# Tuning a nanobody against an Arsenicicoccus DUF6504 protein

The target is a DUF6504 domain-containing protein from Arsenicicoccus, possibly just one domain of it: MRRCEDTIEVRYELRQEGRPVQFIWRGRLYDVRSVVDHWRERRPWWREVPDTRSITPADLEEEVWRVEAAPGRSGSLGVYDLAVRGSRWQLVRLSD

The starting binder is a nanobody (VHH) of 122 residues: QVQLQESGGGLVQPGGSLRLSCSASGSTSSIILMGWYRQALGKQRELVANILSPGSTYYIDSVKGRFTISRDNAKNMVYLQMNSLKPEDTAVYFCNAQKAALRVGEGSDEYWGQGTQVTVSS

Numbering runs sequentially along each chain, with no antibody scheme. The site lies mostly on the target's strands, where the hydrophobic V21, I24, L29 and V32 sit among charged residues such as R11, E13 and D31. Target loop residues R26, G27 and R73 complete it. The nanobody's CDR3 supplies most of the contacts, helped by CDR1, CDR2 and framework residue L47.

Structures and substitution effects alike come from a model's prediction of the interface, not from measurement. Each round modifies the working design, the best sequence so far.

## Along CDR3

Round 1 changes E to D at position 106, which is predicted to be neutral. Either acid only grazes the target's R73, so shortening the side chain has little to disturb. The starting sequence remains the working design.

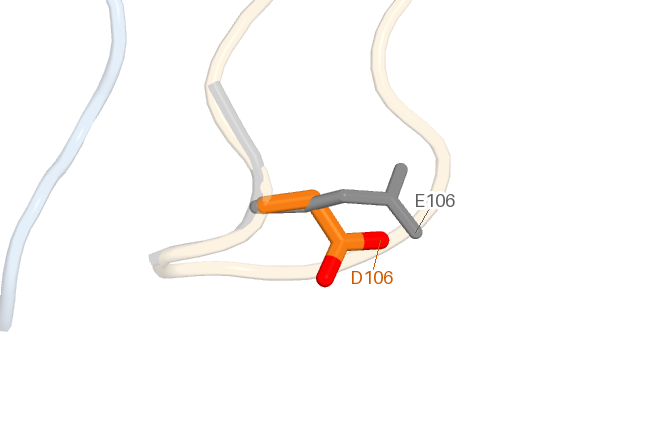
E to D at position 106, with the old side chain in gray and the new in orange; target residues, blue in these close-ups, are too distant to appear here. The close-ups each come from a single predicted structure, whose polar contacts are dashed; some don't hold up in repeat predictions, and the text doesn't count them.

Round 2, K to Q at position 99, is also predicted to be neutral and is not kept. This residue hydrogen-bonds to the target's Q22 through its backbone, which glutamine does just as lysine did. The binder's S108 gains a hydrogen bond to Q22, to no evident advantage.

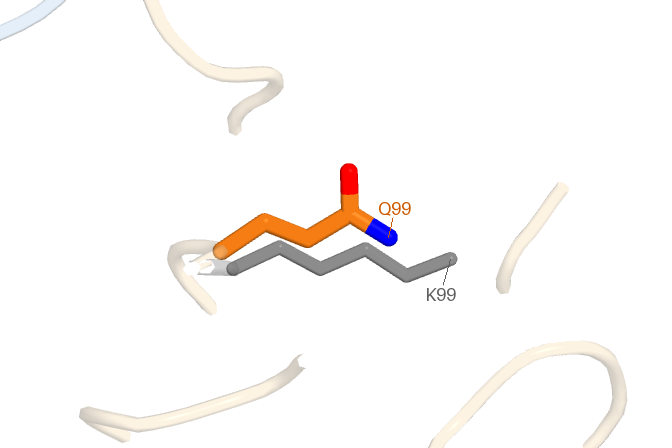
K to Q at position 99, with no target residue near enough to draw.

## The surface around target Q22, I24 and L29

Round 3 pairs L to V at position 52 with A to V at position 101. The combination is predicted to be beneficial and becomes the working design. In CDR2, V52 rests against the target's I24, as leucine did. In CDR3, V101 retains alanine's backbone hydrogen bonds to target R11 and Q22 and its packing against Q22. The binder's G107 adds a backbone hydrogen bond to target R73. These largely unchanged contacts do not explain the gain, and neither substitution can be credited alone.

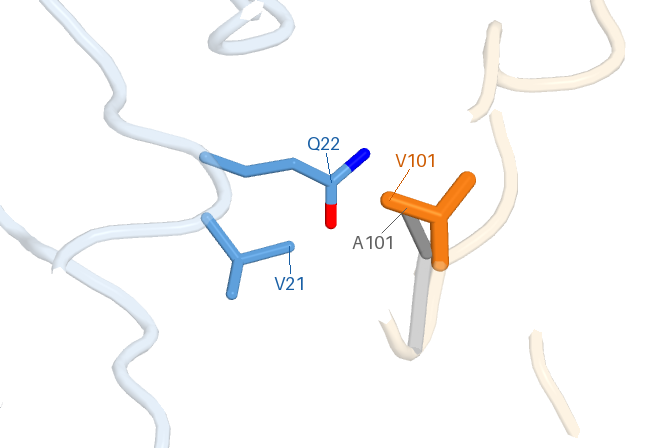
A to V at position 101, beside target V21 and Q22.

In round 4, I to Y at position 32 in CDR1 is predicted to be beneficial, and it is carried forward. Isoleucine meets only the target's L29, whereas tyrosine also lies against R11 and I24 and hydrogen-bonds to E9. Meanwhile the binder's L33 picks up I24 as V52 lets it go. Greater reach is a plausible reason for the gain, particularly toward R11, whose long side chain offers a good surface to lean on.

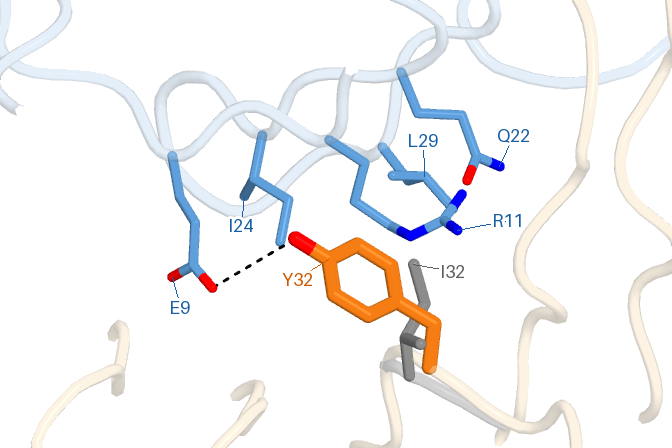
I to Y at position 32, with target E9, R11, Q22, I24 and L29.

Round 5 tries V to Q at position 52, with an effect predicted to be neutral. Valine now only brushes the target's E9 and I24. The longer glutamine restores packing against I24, but the binder's Y32 loses its hydrogen bond to E9. Valine stays.

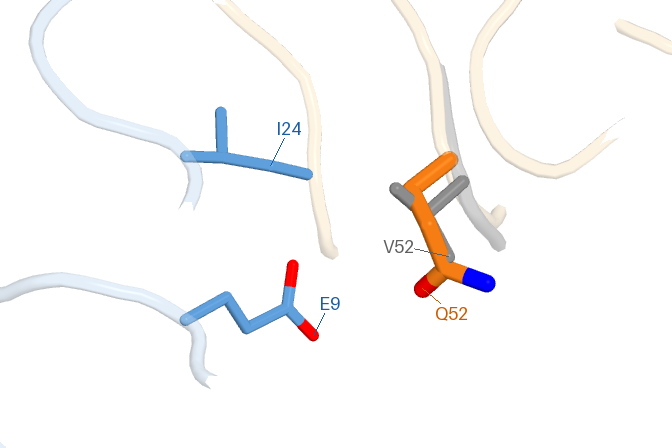
V to Q at position 52, near target E9 and I24.

## Target G27 and the stretch from D31 to V35

Round 6 combines N to S at position 50 with G to K at position 105, and the pair is predicted to be neutral. Serine preserves asparagine's hydrogen bond to the backbone of target G27. Lysine gives up glycine's backbone-to-backbone hydrogen bond with target V32 and only skims V32 and R33. Nearby packing shifts too: binder L33 trades target I24 for R28, and binder V104 trades target S34 for R33. Neither substitution is kept.

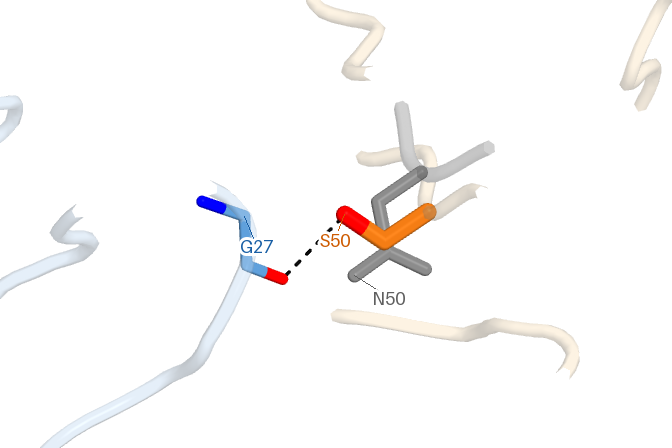
N to S at position 50, next to target G27.

Round 7 introduces G to I at position 107. This is predicted to be beneficial and joins the working design. Glycine offers a backbone hydrogen bond to the target's R73. Isoleucine replaces it with packing against both R33 and R73, while the binder's V104 extends its contacts to target V35. Arginine has a hydrocarbon stem beneath its charged tip, and covering those stems may be why a hydrophobic residue suits this spot.

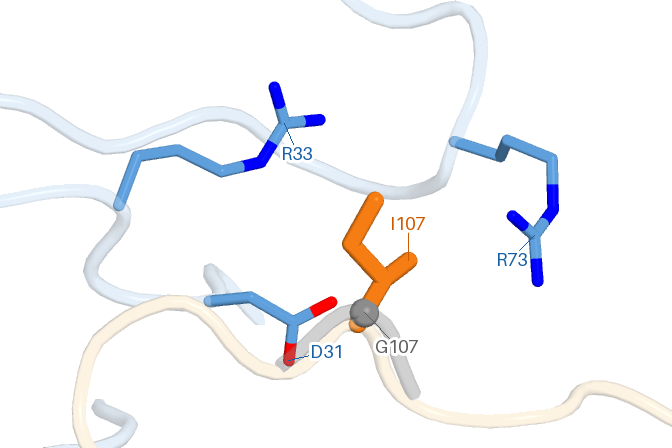
G to I at position 107, with target D31, R33 and R73.

## CDR1 and the middle of CDR3

Round 8 makes two substitutions, Y to L at position 32 and I to G at position 107, and together they are predicted to be deleterious. Tyrosine, which no longer bonds to E9 in the working design, touches target R11, I24 and L29; leucine misses I24. Glycine recovers its backbone bond to target R73 but cannot cover the arginines. Binder V52 also loses a contact with target E9, and V104 its contact with V35. This round alone cannot apportion the loss, and both substitutions are discarded.

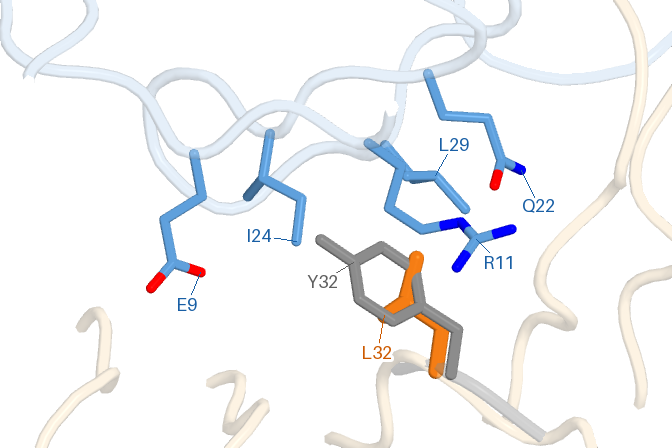
Y to L at position 32, with target E9, R11, Q22, I24 and L29.

For round 9, R to K at position 103, the effect is predicted to be neutral. Both side chains are positively charged and make only glancing contact with the target's E13 and V21. Arginine remains.

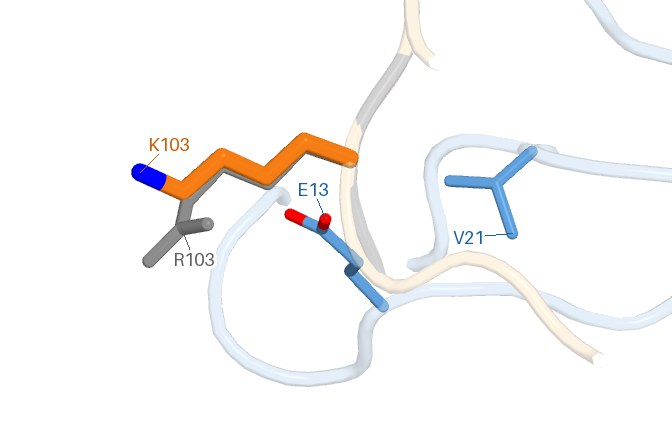
R to K at position 103, near target E13 and V21.

Y to H at position 32, in round 10, is predicted to be neutral as well. The smaller ring keeps the contact with target R11 while losing I24 and L29, which suggests that those two are dispensable for this residue. The working design keeps tyrosine.

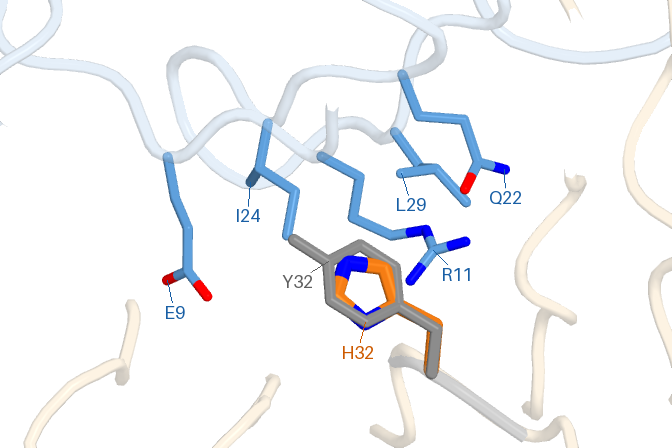
Y to H at position 32, with target E9, R11, Q22, I24 and L29.

Round 11 tests Y to L at position 32 by itself, and it is predicted to be neutral, so tyrosine stays. Leucine holds target R11 and L29 but not I24, and the binder's V101 loses a contact with target V21. This points to the return of glycine at 107 as the likelier cause of the loss in round 8. Notably, tyrosine, histidine and leucine all reach R11, which the original isoleucine does not.

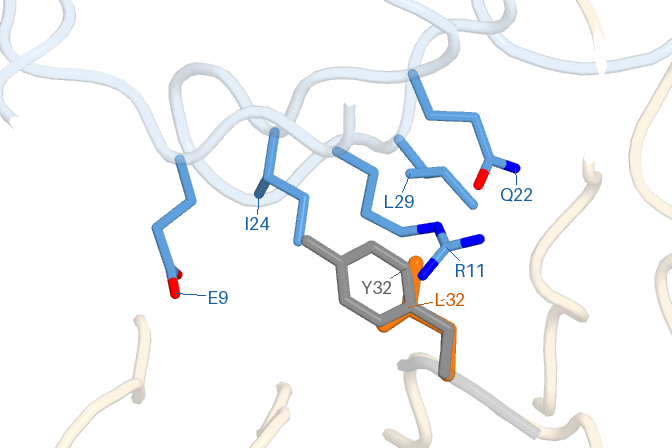
Y to L at position 32 as a lone substitution, with target E9, R11, Q22, I24 and L29.

## Near target E9 and D31

Round 12 brings S to V at position 56 and S to R at position 108, a pairing that is predicted to be neutral. At 56, a hydrogen bond to target E9 gives way to packing, and binder V52 loses touch with E9. At 108, arginine keeps the backbone bond to target D31 and replaces serine's side-chain bond with a salt bridge. It also bonds to the backbone of target L29 and lies against L29, D31, P71 and G72. The richer contacts bring no net gain, and both serines stay.

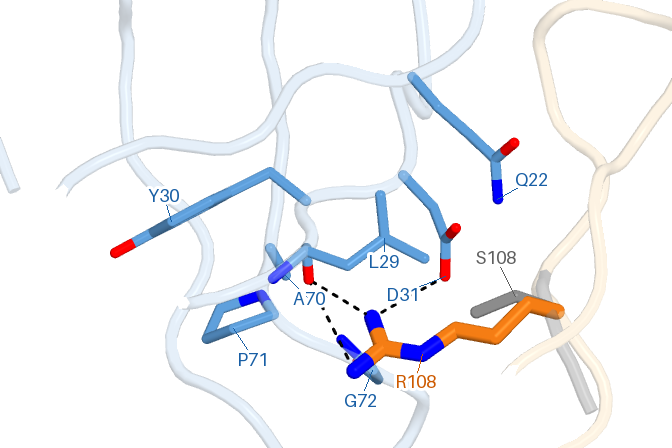
S to R at position 108, with target residues including L29, D31, P71 and G72.

In round 13, V to S at position 52 plus I to L at position 107 is predicted to be neutral and is not adopted. Serine hydrogen-bonds to the target's E9 where valine packs against it, and binder Y32 gains contact with E9. Leucine covers target R33 and R73 as isoleucine does, consistent with hydrophobic bulk mattering more than exact shape.

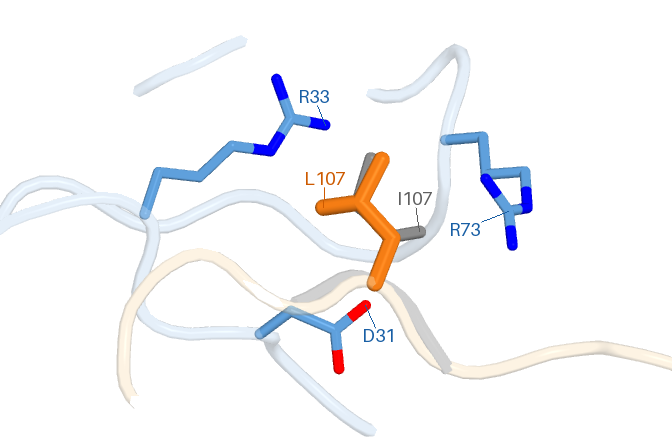
I to L at position 107, with target D31, R33 and R73.

Round 14 changes L to T at position 102 and S to A at position 108; the result is predicted to be neutral. Leucine sits at the fringe of target E13 and V21, and threonine is similarly peripheral, also grazing R11. Alanine lacks the hydroxyl that bonds to target D31 but retains the backbone bond. The working design is unchanged.

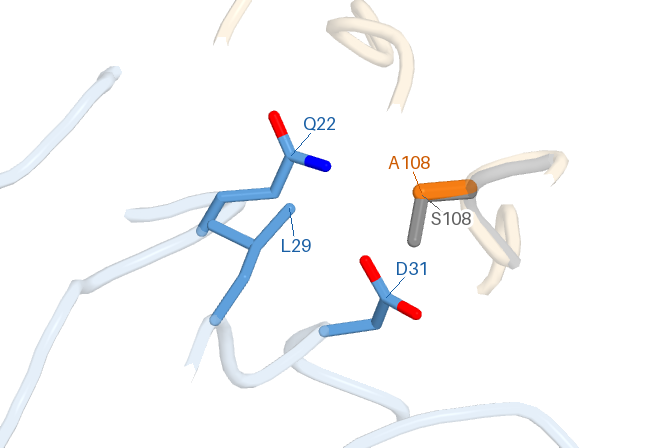
S to A at position 108, with target Q22, L29 and D31.

S to G at position 108, in round 15, is predicted to be neutral, and serine is retained. Even with no side chain, the backbone hydrogen bond to target D31 survives. Every residue tried here keeps that bond, suggesting that main-chain placement matters most.

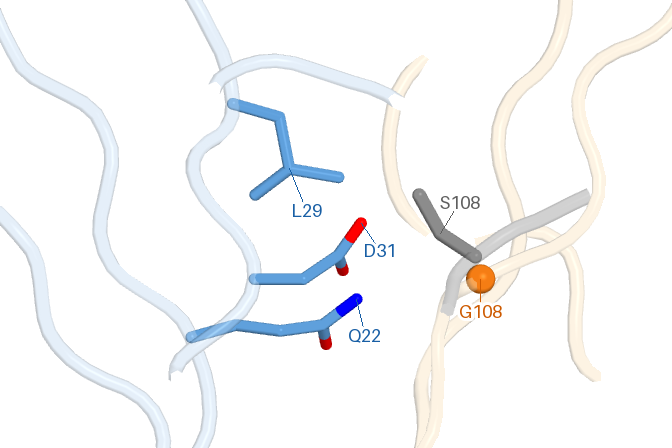
S to G at position 108, with target Q22, L29 and D31.

## The patch around target V21 and V32

Round 16 substitutes V to Y at position 104, which is predicted to be deleterious, so valine stays. Both residues make a backbone hydrogen bond to target E13 and nestle against R19, V21, V32, S34 and V35. The contacts therefore do not explain the loss, though a large ring may fit this well-surrounded spot less comfortably.

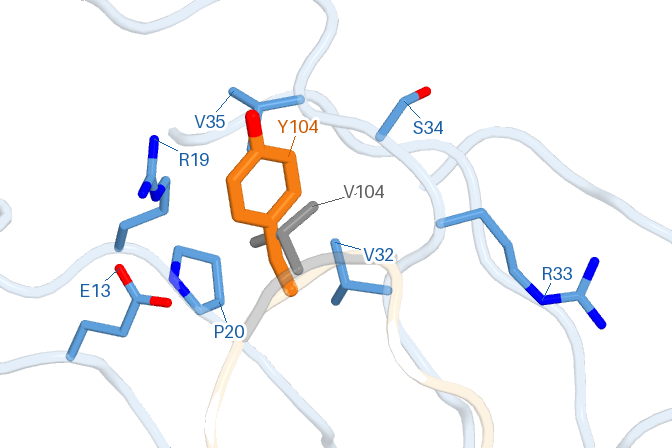
V to Y at position 104, with target residues including E13, R19, V32, S34 and V35.

## What this target wants

The best design overall is the one from round 7: QVQLQESGGGLVQPGGSLRLSCSASGSTSSIYLMGWYRQALGKQRELVANIVSPGSTYYIDSVKGRFTISRDNAKNMVYLQMNSLKPEDTAVYFCNAQKAVLRVGEISDEYWGQGTQVTVSS

It carries Y32, V52, V101 and I107, and is predicted to be far better than the start, with a confidently modelled interface.

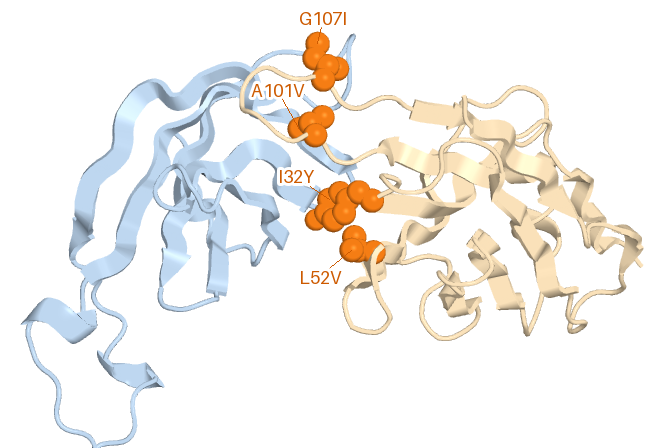
The final complex, with the target in pale blue, the binder in pale orange and side chains that differ from the start as orange spheres.

The predictions favor a CDR3 that grips the target's strands through its main chain: binder positions 99 and 101 bond to target Q22, 101 also to R11, 104 to E13, 105 to V32 and 108 to D31. They favor a compact valine at 104 and a hydrophobic side chain at 107 to cover target R33 and R73. At binder position 32 they favor tyrosine over isoleucine, although histidine and leucine, which also reach target R11, do about as well as tyrosine. Valines at 52 and 101 are supported only as a pair.

Binder L47, N50 and Y58 meet target G27, and D109 forms a salt bridge with target R73, but none of these is tested alone. Positions 52 and 108 accept varied side chains, and the conservative swaps at 103 and 106 make little difference. The choices to avoid, as modelled, are tyrosine at 104 and glycine at 107.